A tryptophan in a loop near the start of the target chain is the largest side chain at this binding site. The target is a rhodanese domain-containing protein from an Acidimicrobiia bacterium, and the binder is a nanobody.

Target sequence: MLSEARGRIPRWSPTEAREAQQNGAILIDARDSGDIEREGSIPGSVVIPLSVLEWRIDPTSPFKLDELVDSAGPLIVVCNDGYSSSLAAARLRELGRFDAGDLIGGFRAWKLDGLPVD

Starting nanobody: QVQLVESGGGLAQAGGSLRLSCAASGRGFEAYLTAWFRQPPGKEREFVAAGNWSGSRIYYADSVKGRFTISRDNAKNTVYLQMNSLKPEDTAVYYCAALPFDKGFSANSVAYWGQGTQVTVSS

All structures and outcomes here are a model's predictions, unverified by experiment. Numbering runs sequentially along each chain, without an antibody scheme. Substitutions are always in the binder, and each candidate is compared with the parent sequence, the best design so far.

## Candidate 1

Problem: How does Arg27Tyr + Ala31Tyr + Tyr32His in CDR1 fare?

Solution: The calculation disfavors it and finds no reliable pose. In the parent, Arg27 salt-bridges target Glu16 and hydrogen-bonds to target Arg11's backbone, Ala31 rests against target Trp12, and Tyr32 grazes target Asn23. Lost charge or added bulk could be responsible.

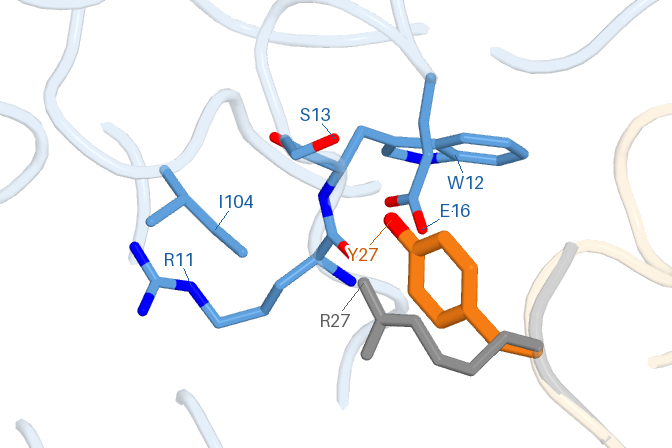
Arg27Tyr overlaid on the parent pose near target Arg11 and Glu16, with the old side chain gray, the new orange and target residues blue. The close-ups each come from a single predicted structure, whose polar contacts are dashed; the discussion ignores those that don't recur across predictions.

## Candidate 2

Problem: What follows from Asn52Leu + Trp53Tyr + Arg57Thr in CDR2?

Solution: Predicted binding is weaker, with the placement uncertain. The parent's Asn52 and Arg57 hydrogen-bond to the backbone of target Ala72 and Asp70, respectively, while Trp53 has no steady contact. Leucine's side chain cannot hydrogen-bond, and threonine may be too short.

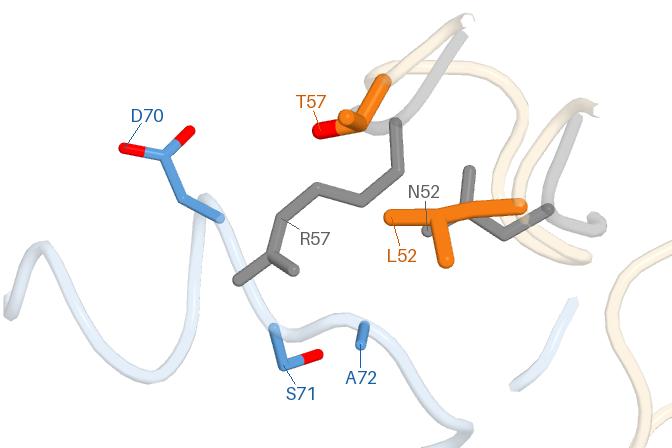
Arg57Thr and Asn52Leu overlaid on the parent pose by target Asp70 and Ala72.

## Candidate 3

Problem: What does Phe101Ala do in CDR3?

Solution: It is expected to hurt, and the model cannot settle on a complex. Phe101 lies against target Asn23, Ala72 and Gly73, a surface that a methyl group probably cannot cover.

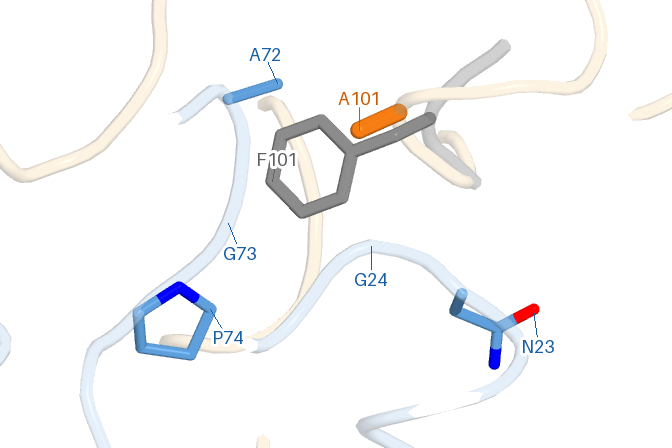
Phe101Ala beside target Asn23, Ala72 and Gly73.

## Candidate 4

Problem: How does Gly28Asn + Phe101Trp, in CDR1 and CDR3, compare?

Solution: It outperforms in silico and becomes the parent sequence. Gly28 only brushes target Trp12, whereas Asn28 meets target Pro10 and hydrogen-bonds to target Arg11's backbone. Trp101 keeps phenylalanine's contacts, adds target Ala20, Gly24, Ala25 and Pro74, and hydrogen-bonds to target Asn23's backbone. Its broader ring and NH donor plausibly suit this patch, though either substitution could supply the gain.

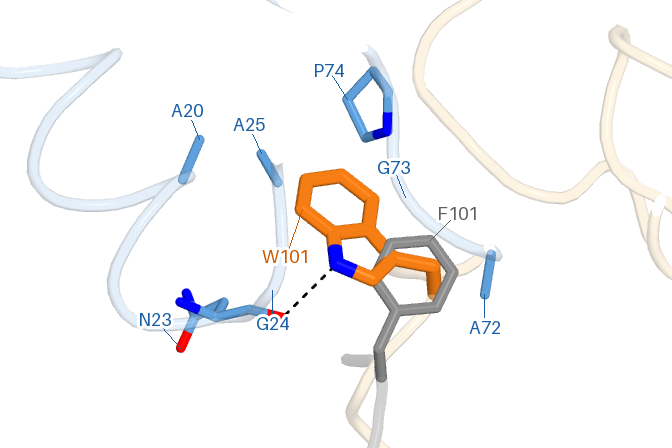
Phe101Trp among target Ala20, Asn23, Gly73 and Pro74.

## Candidate 5

Problem: What is the effect of Arg57Asn + Trp101Met?

Solution: Predicted binding is much weaker, and no dependable pose emerges. Methionine lacks Trp101's flat ring and donor, and asparagine may fall short of Arg57's partner, the backbone of target Asp70.

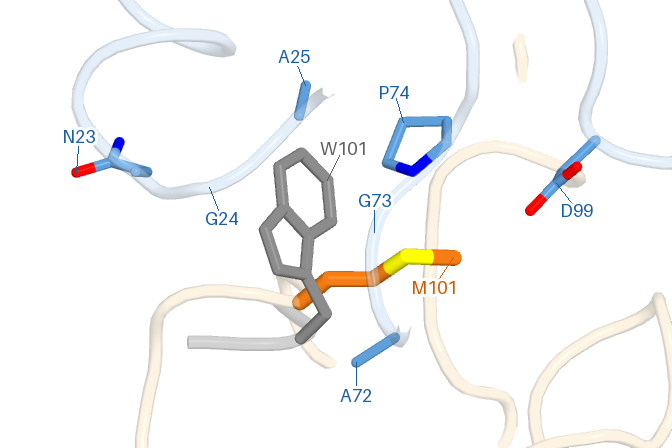
Trp101Met overlaid on the parent pose near target Asn23 and Pro74.

## Candidate 6

Problem: How does CDR1 respond to Glu30Gly?

Solution: The change is predicted to be very harmful, leaving the docking unresolved. Glu30 salt-bridges target Arg93 and touches target Pro10 and Phe98. Glycine offers neither charge nor side-chain surface, and may also loosen the loop.

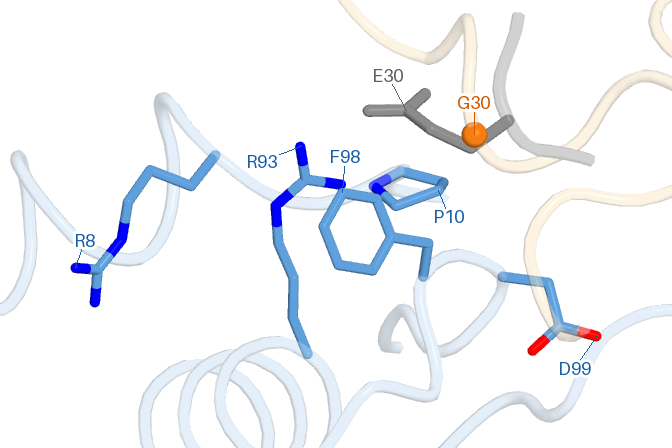
Glu30Gly near target Pro10, Arg93 and Phe98.

## Candidate 7

Problem: Where does Asn28Arg + Glu30Ala + Arg57Lys land?

Solution: It underperforms in silico, without a trustworthy pose. Alanine cannot keep the salt bridge to target Arg93, and arginine may fit Asn28's place by target Pro10 poorly. Lysine retains position 57's charge, but the three effects cannot be separated.

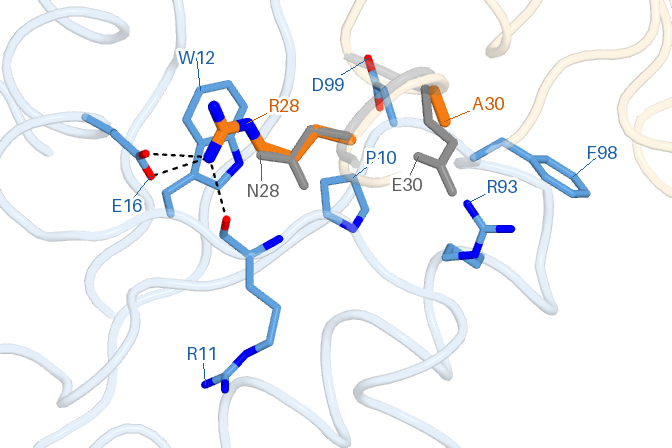
Asn28Arg and Glu30Ala near target Pro10, Arg11 and Arg93.

## Candidate 8

Problem: What about Arg57Lys in CDR2, with Lys103Arg + Ser106Asp in CDR3?

Solution: The calculation favors the trio, which is carried forward. Lys57 gives up arginine's hydrogen bond and merely skims target Asp70 and Ser71. Arg103 now grazes target Asn23, and position 106 still has no steady contact. Some packing is lost elsewhere, but binder Ser54 gains hydrogen bonds to the backbone of target Gly96 and Phe98, so the benefit may be indirect.

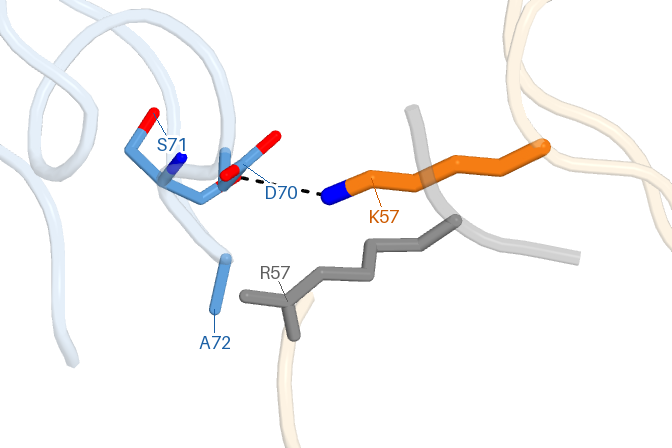
Arg57Lys beside target Asp70, Ser71 and Ala72.

## Candidate 9

Problem: How does Ser54Asp in CDR2 turn out?

Solution: It is expected to hurt badly, and its position on the target is unclear. Serine's small hydroxyl can donate or accept hydrogen bonds at target Gly96 and Phe98. A larger, charged carboxylate cannot donate and may be repelled by backbone carbonyls.

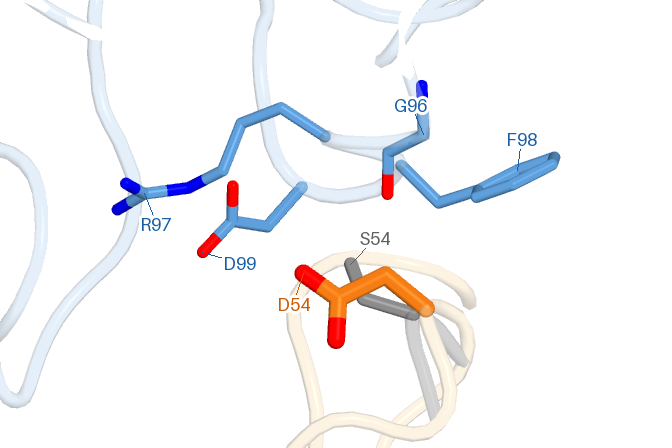
Ser54Asp overlaid on the parent pose by target Gly96 and Phe98.

## Candidate 10

Problem: What happens with Trp101Glu + Asp102Gly in CDR3?

Solution: The pair is strongly disfavored by the calculation, with no convincing complex. Asp102 has no steady contact to lose, so the likelier cause is replacing Trp101 with a charge against the uncharged patch around target Ala20 and Pro74.

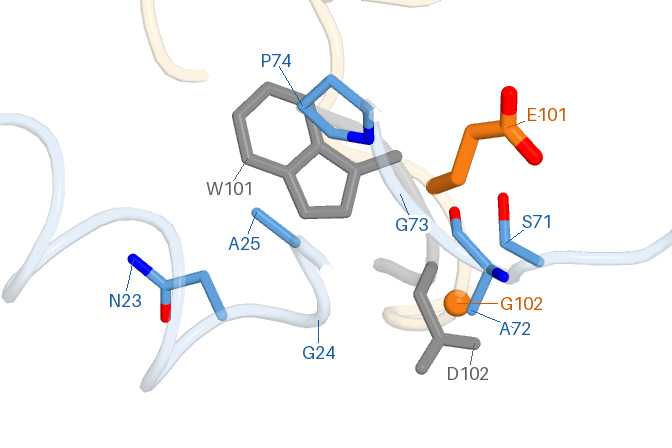
Trp101Glu and Asp102Gly near target Asn23, Ala72 and Pro74.

## Candidate 11

Problem: How does Arg27Tyr + Trp101Tyr + Asp102Trp perform?

Solution: It underperforms severely in silico and cannot be placed reliably. The salt bridge to target Glu16 becomes impossible, the ring at 101 shrinks, and position 102 grows bulky. Any of these might contribute.

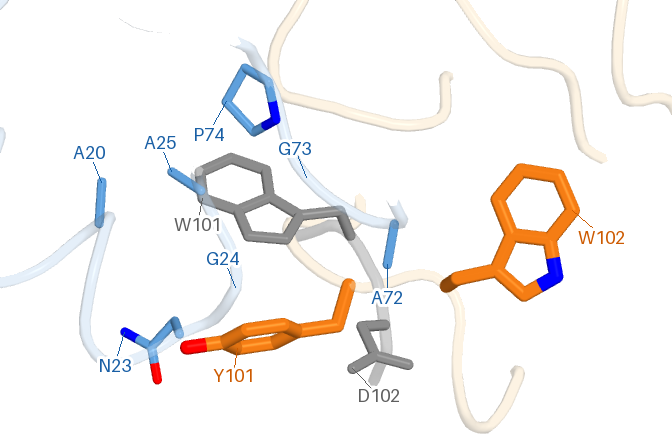
Trp101Tyr and Asp102Trp overlaid on the parent pose near target Asn23 and Ala72.

## Candidate 12

Problem: What does Asp102Tyr do alone?

Solution: Predicted binding is much stronger, making this the new parent sequence. Where aspartate has no steady partner, Tyr102 lies against target Asn23. Its ring may shield that helix residue alongside binder Trp101, and removing a charge may help too.

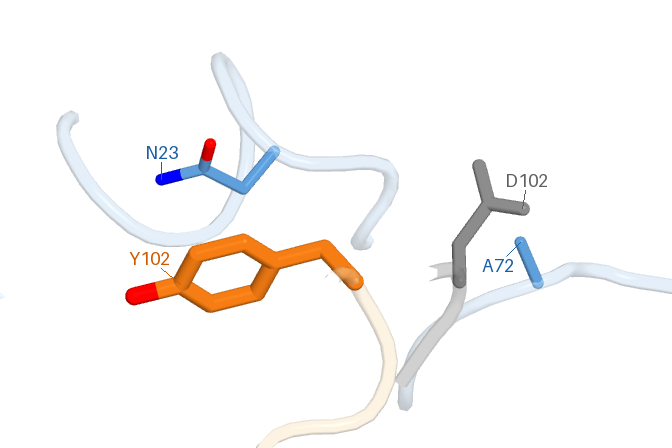
Asp102Tyr beside target Asn23 and Ala72.

## Candidate 13

Problem: How does Tyr102Leu compare?

Solution: It is predicted to be very harmful. Leu102 still meets target Asn23 and adds target Ala72, while binder Glu30 loses target Pro10. These contacts hardly explain the size of the drop, though hydrophobicity alone appears insufficient at 102.

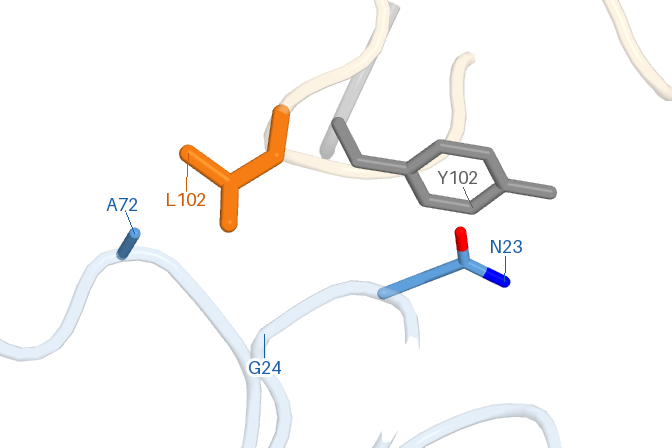
Tyr102Leu beside target Asn23, Gly24 and Ala72.

## Candidate 14

Problem: What comes of Arg27Asp + Glu30Asp + Ser54Glu?

Solution: Predicted binding is far weaker, and the pose is in doubt. Asp27 would face target Glu16 with a like charge, the shorter Asp30 may miss target Arg93, and Glu54 puts another acid where serine bonds to the target backbone.

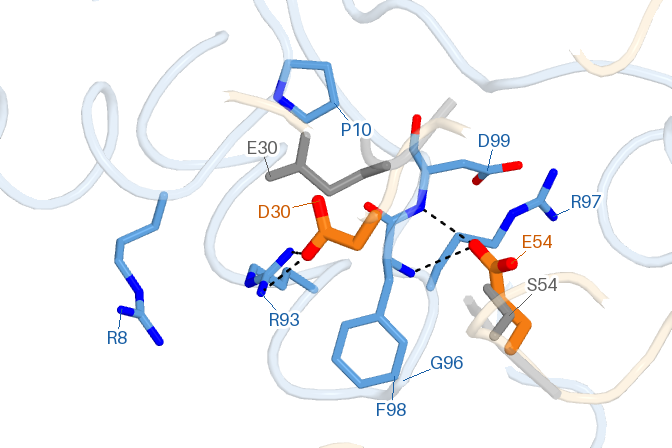
Ser54Glu and Glu30Asp near target Arg93, Gly96 and Phe98.

## Candidate 15

Problem: And Tyr102Arg?

Solution: The calculation disfavors it, though less than leucine. Arg102 keeps target Asn23 and adds target Gly24, while binder Glu30 again loses target Pro10. Arginine's flat, polar tip may partly imitate tyrosine, but the contacts do not settle this.

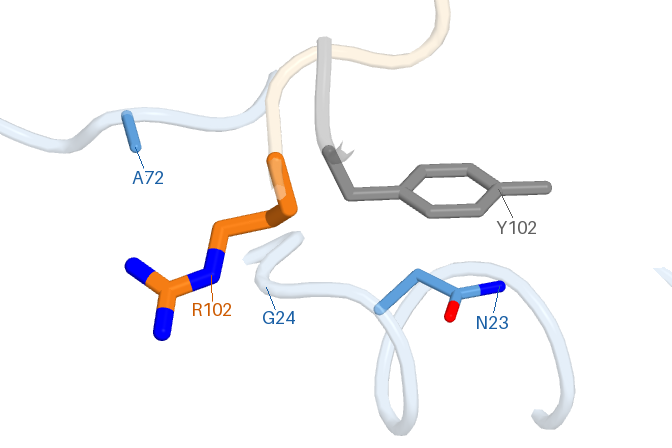
Tyr102Arg beside target Asn23 and Gly24.

## Candidate 16

Problem: What is the result of Trp101Val?

Solution: It is expected to hurt greatly. Val101 touches only target Asn23, giving up the backbone hydrogen bond and target Trp12, Ala20, Ala72, Gly73 and Pro74. Binder Tyr102 also loses its contact, suggesting that the tryptophan supports its neighbor.

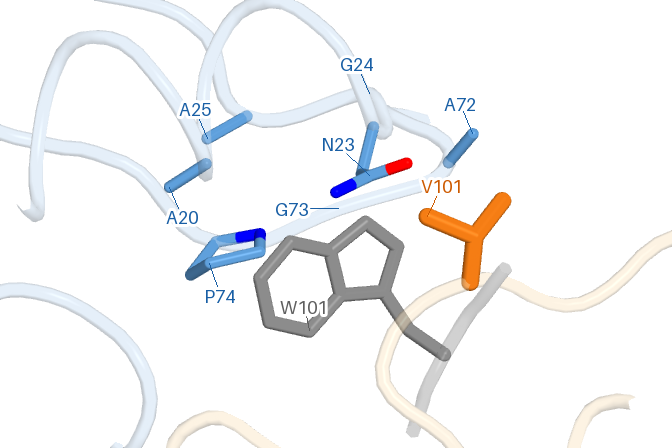
Trp101Val among target Ala20, Asn23, Gly73 and Pro74.

## Candidate 17

Problem: What does Phe29Leu do in CDR1?

Solution: It is predicted to be helpful and is kept. Neither side chain steadily touches the target, and binder Glu30 loses target Pro10, so contacts do not explain the gain. Leucine may alter how the loop sits.

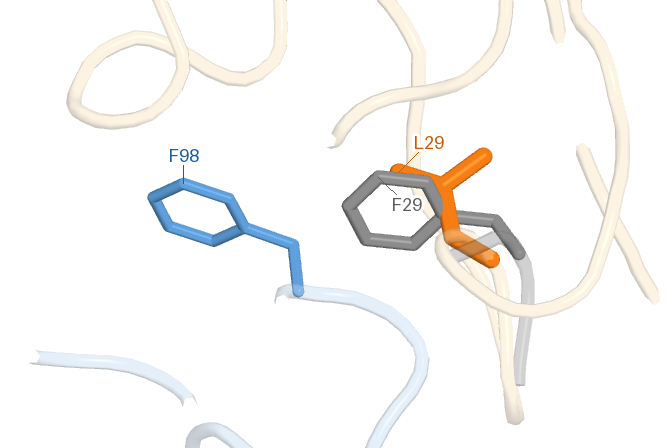
Phe29Leu with target Phe98.

## Candidate 18

Problem: How does Asn28Tyr in CDR1 fare?

Solution: It falls far behind in silico, with no credible pose. The compact Asn28 fits against target Pro10 while hydrogen-bonding to target Arg11's backbone, and tyrosine is probably too large to do both.

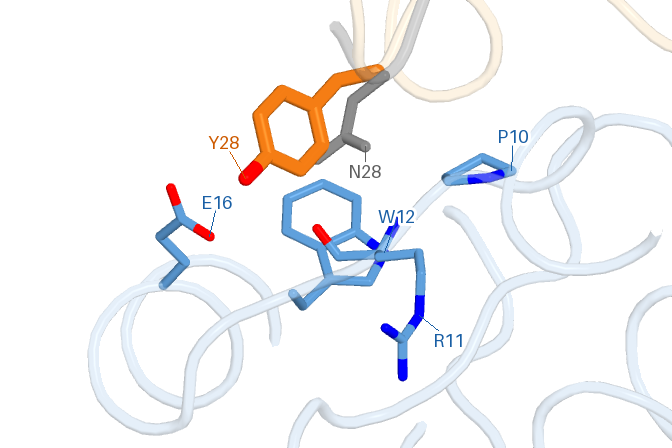
Asn28Tyr overlaid on the parent pose by target Pro10 and Arg11.

## The resulting design

Candidate 17 is the best overall, carrying Gly28Asn + Phe29Leu + Arg57Lys + Phe101Trp + Asp102Tyr + Lys103Arg + Ser106Asp. Its interface is modelled with confidence, and its predicted binding is much stronger than the starting nanobody's.

Final sequence: QVQLVESGGGLAQAGGSLRLSCAASGRNLEAYLTAWFRQPPGKEREFVAAGNWSGSKIYYADSVKGRFTISRDNAKNTVYLQMNSLKPEDTAVYYCAALPWYRGFDANSVAYWGQGTQVTVSS

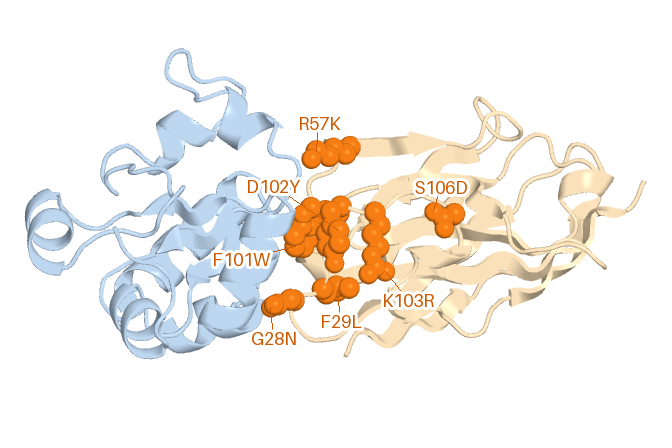
The final complex, with the target pale blue, the binder pale orange and substituted side chains as orange spheres.

## What the target wants

The predictions favor two aromatics in CDR3: Trp101 spanning target Trp12, Ala20, Asn23, Gly73 and Pro74, and Tyr102 against target Asn23.

In CDR1, they favor complementary charges, with Arg27 opposite target Glu16 and Glu30 opposite target Arg93, although Arg27 is never changed alone. Compact, polar Asn28 bonds to target Arg11's backbone, Ala31 rests on target Trp12, and leucine is preferred to phenylalanine at 29.

In CDR2, they favor hydrogen bonds to the target backbone, from Ser54 to target Gly96 and Phe98 and, in the final model, from Lys57 to target Ser71 and Ala72.

They argue against shrinking 101, removing Glu30's side chain, placing a bulky ring at 28 or an acid at 54, and trading Tyr102 for leucine or arginine, even when the replacement touches more of the target.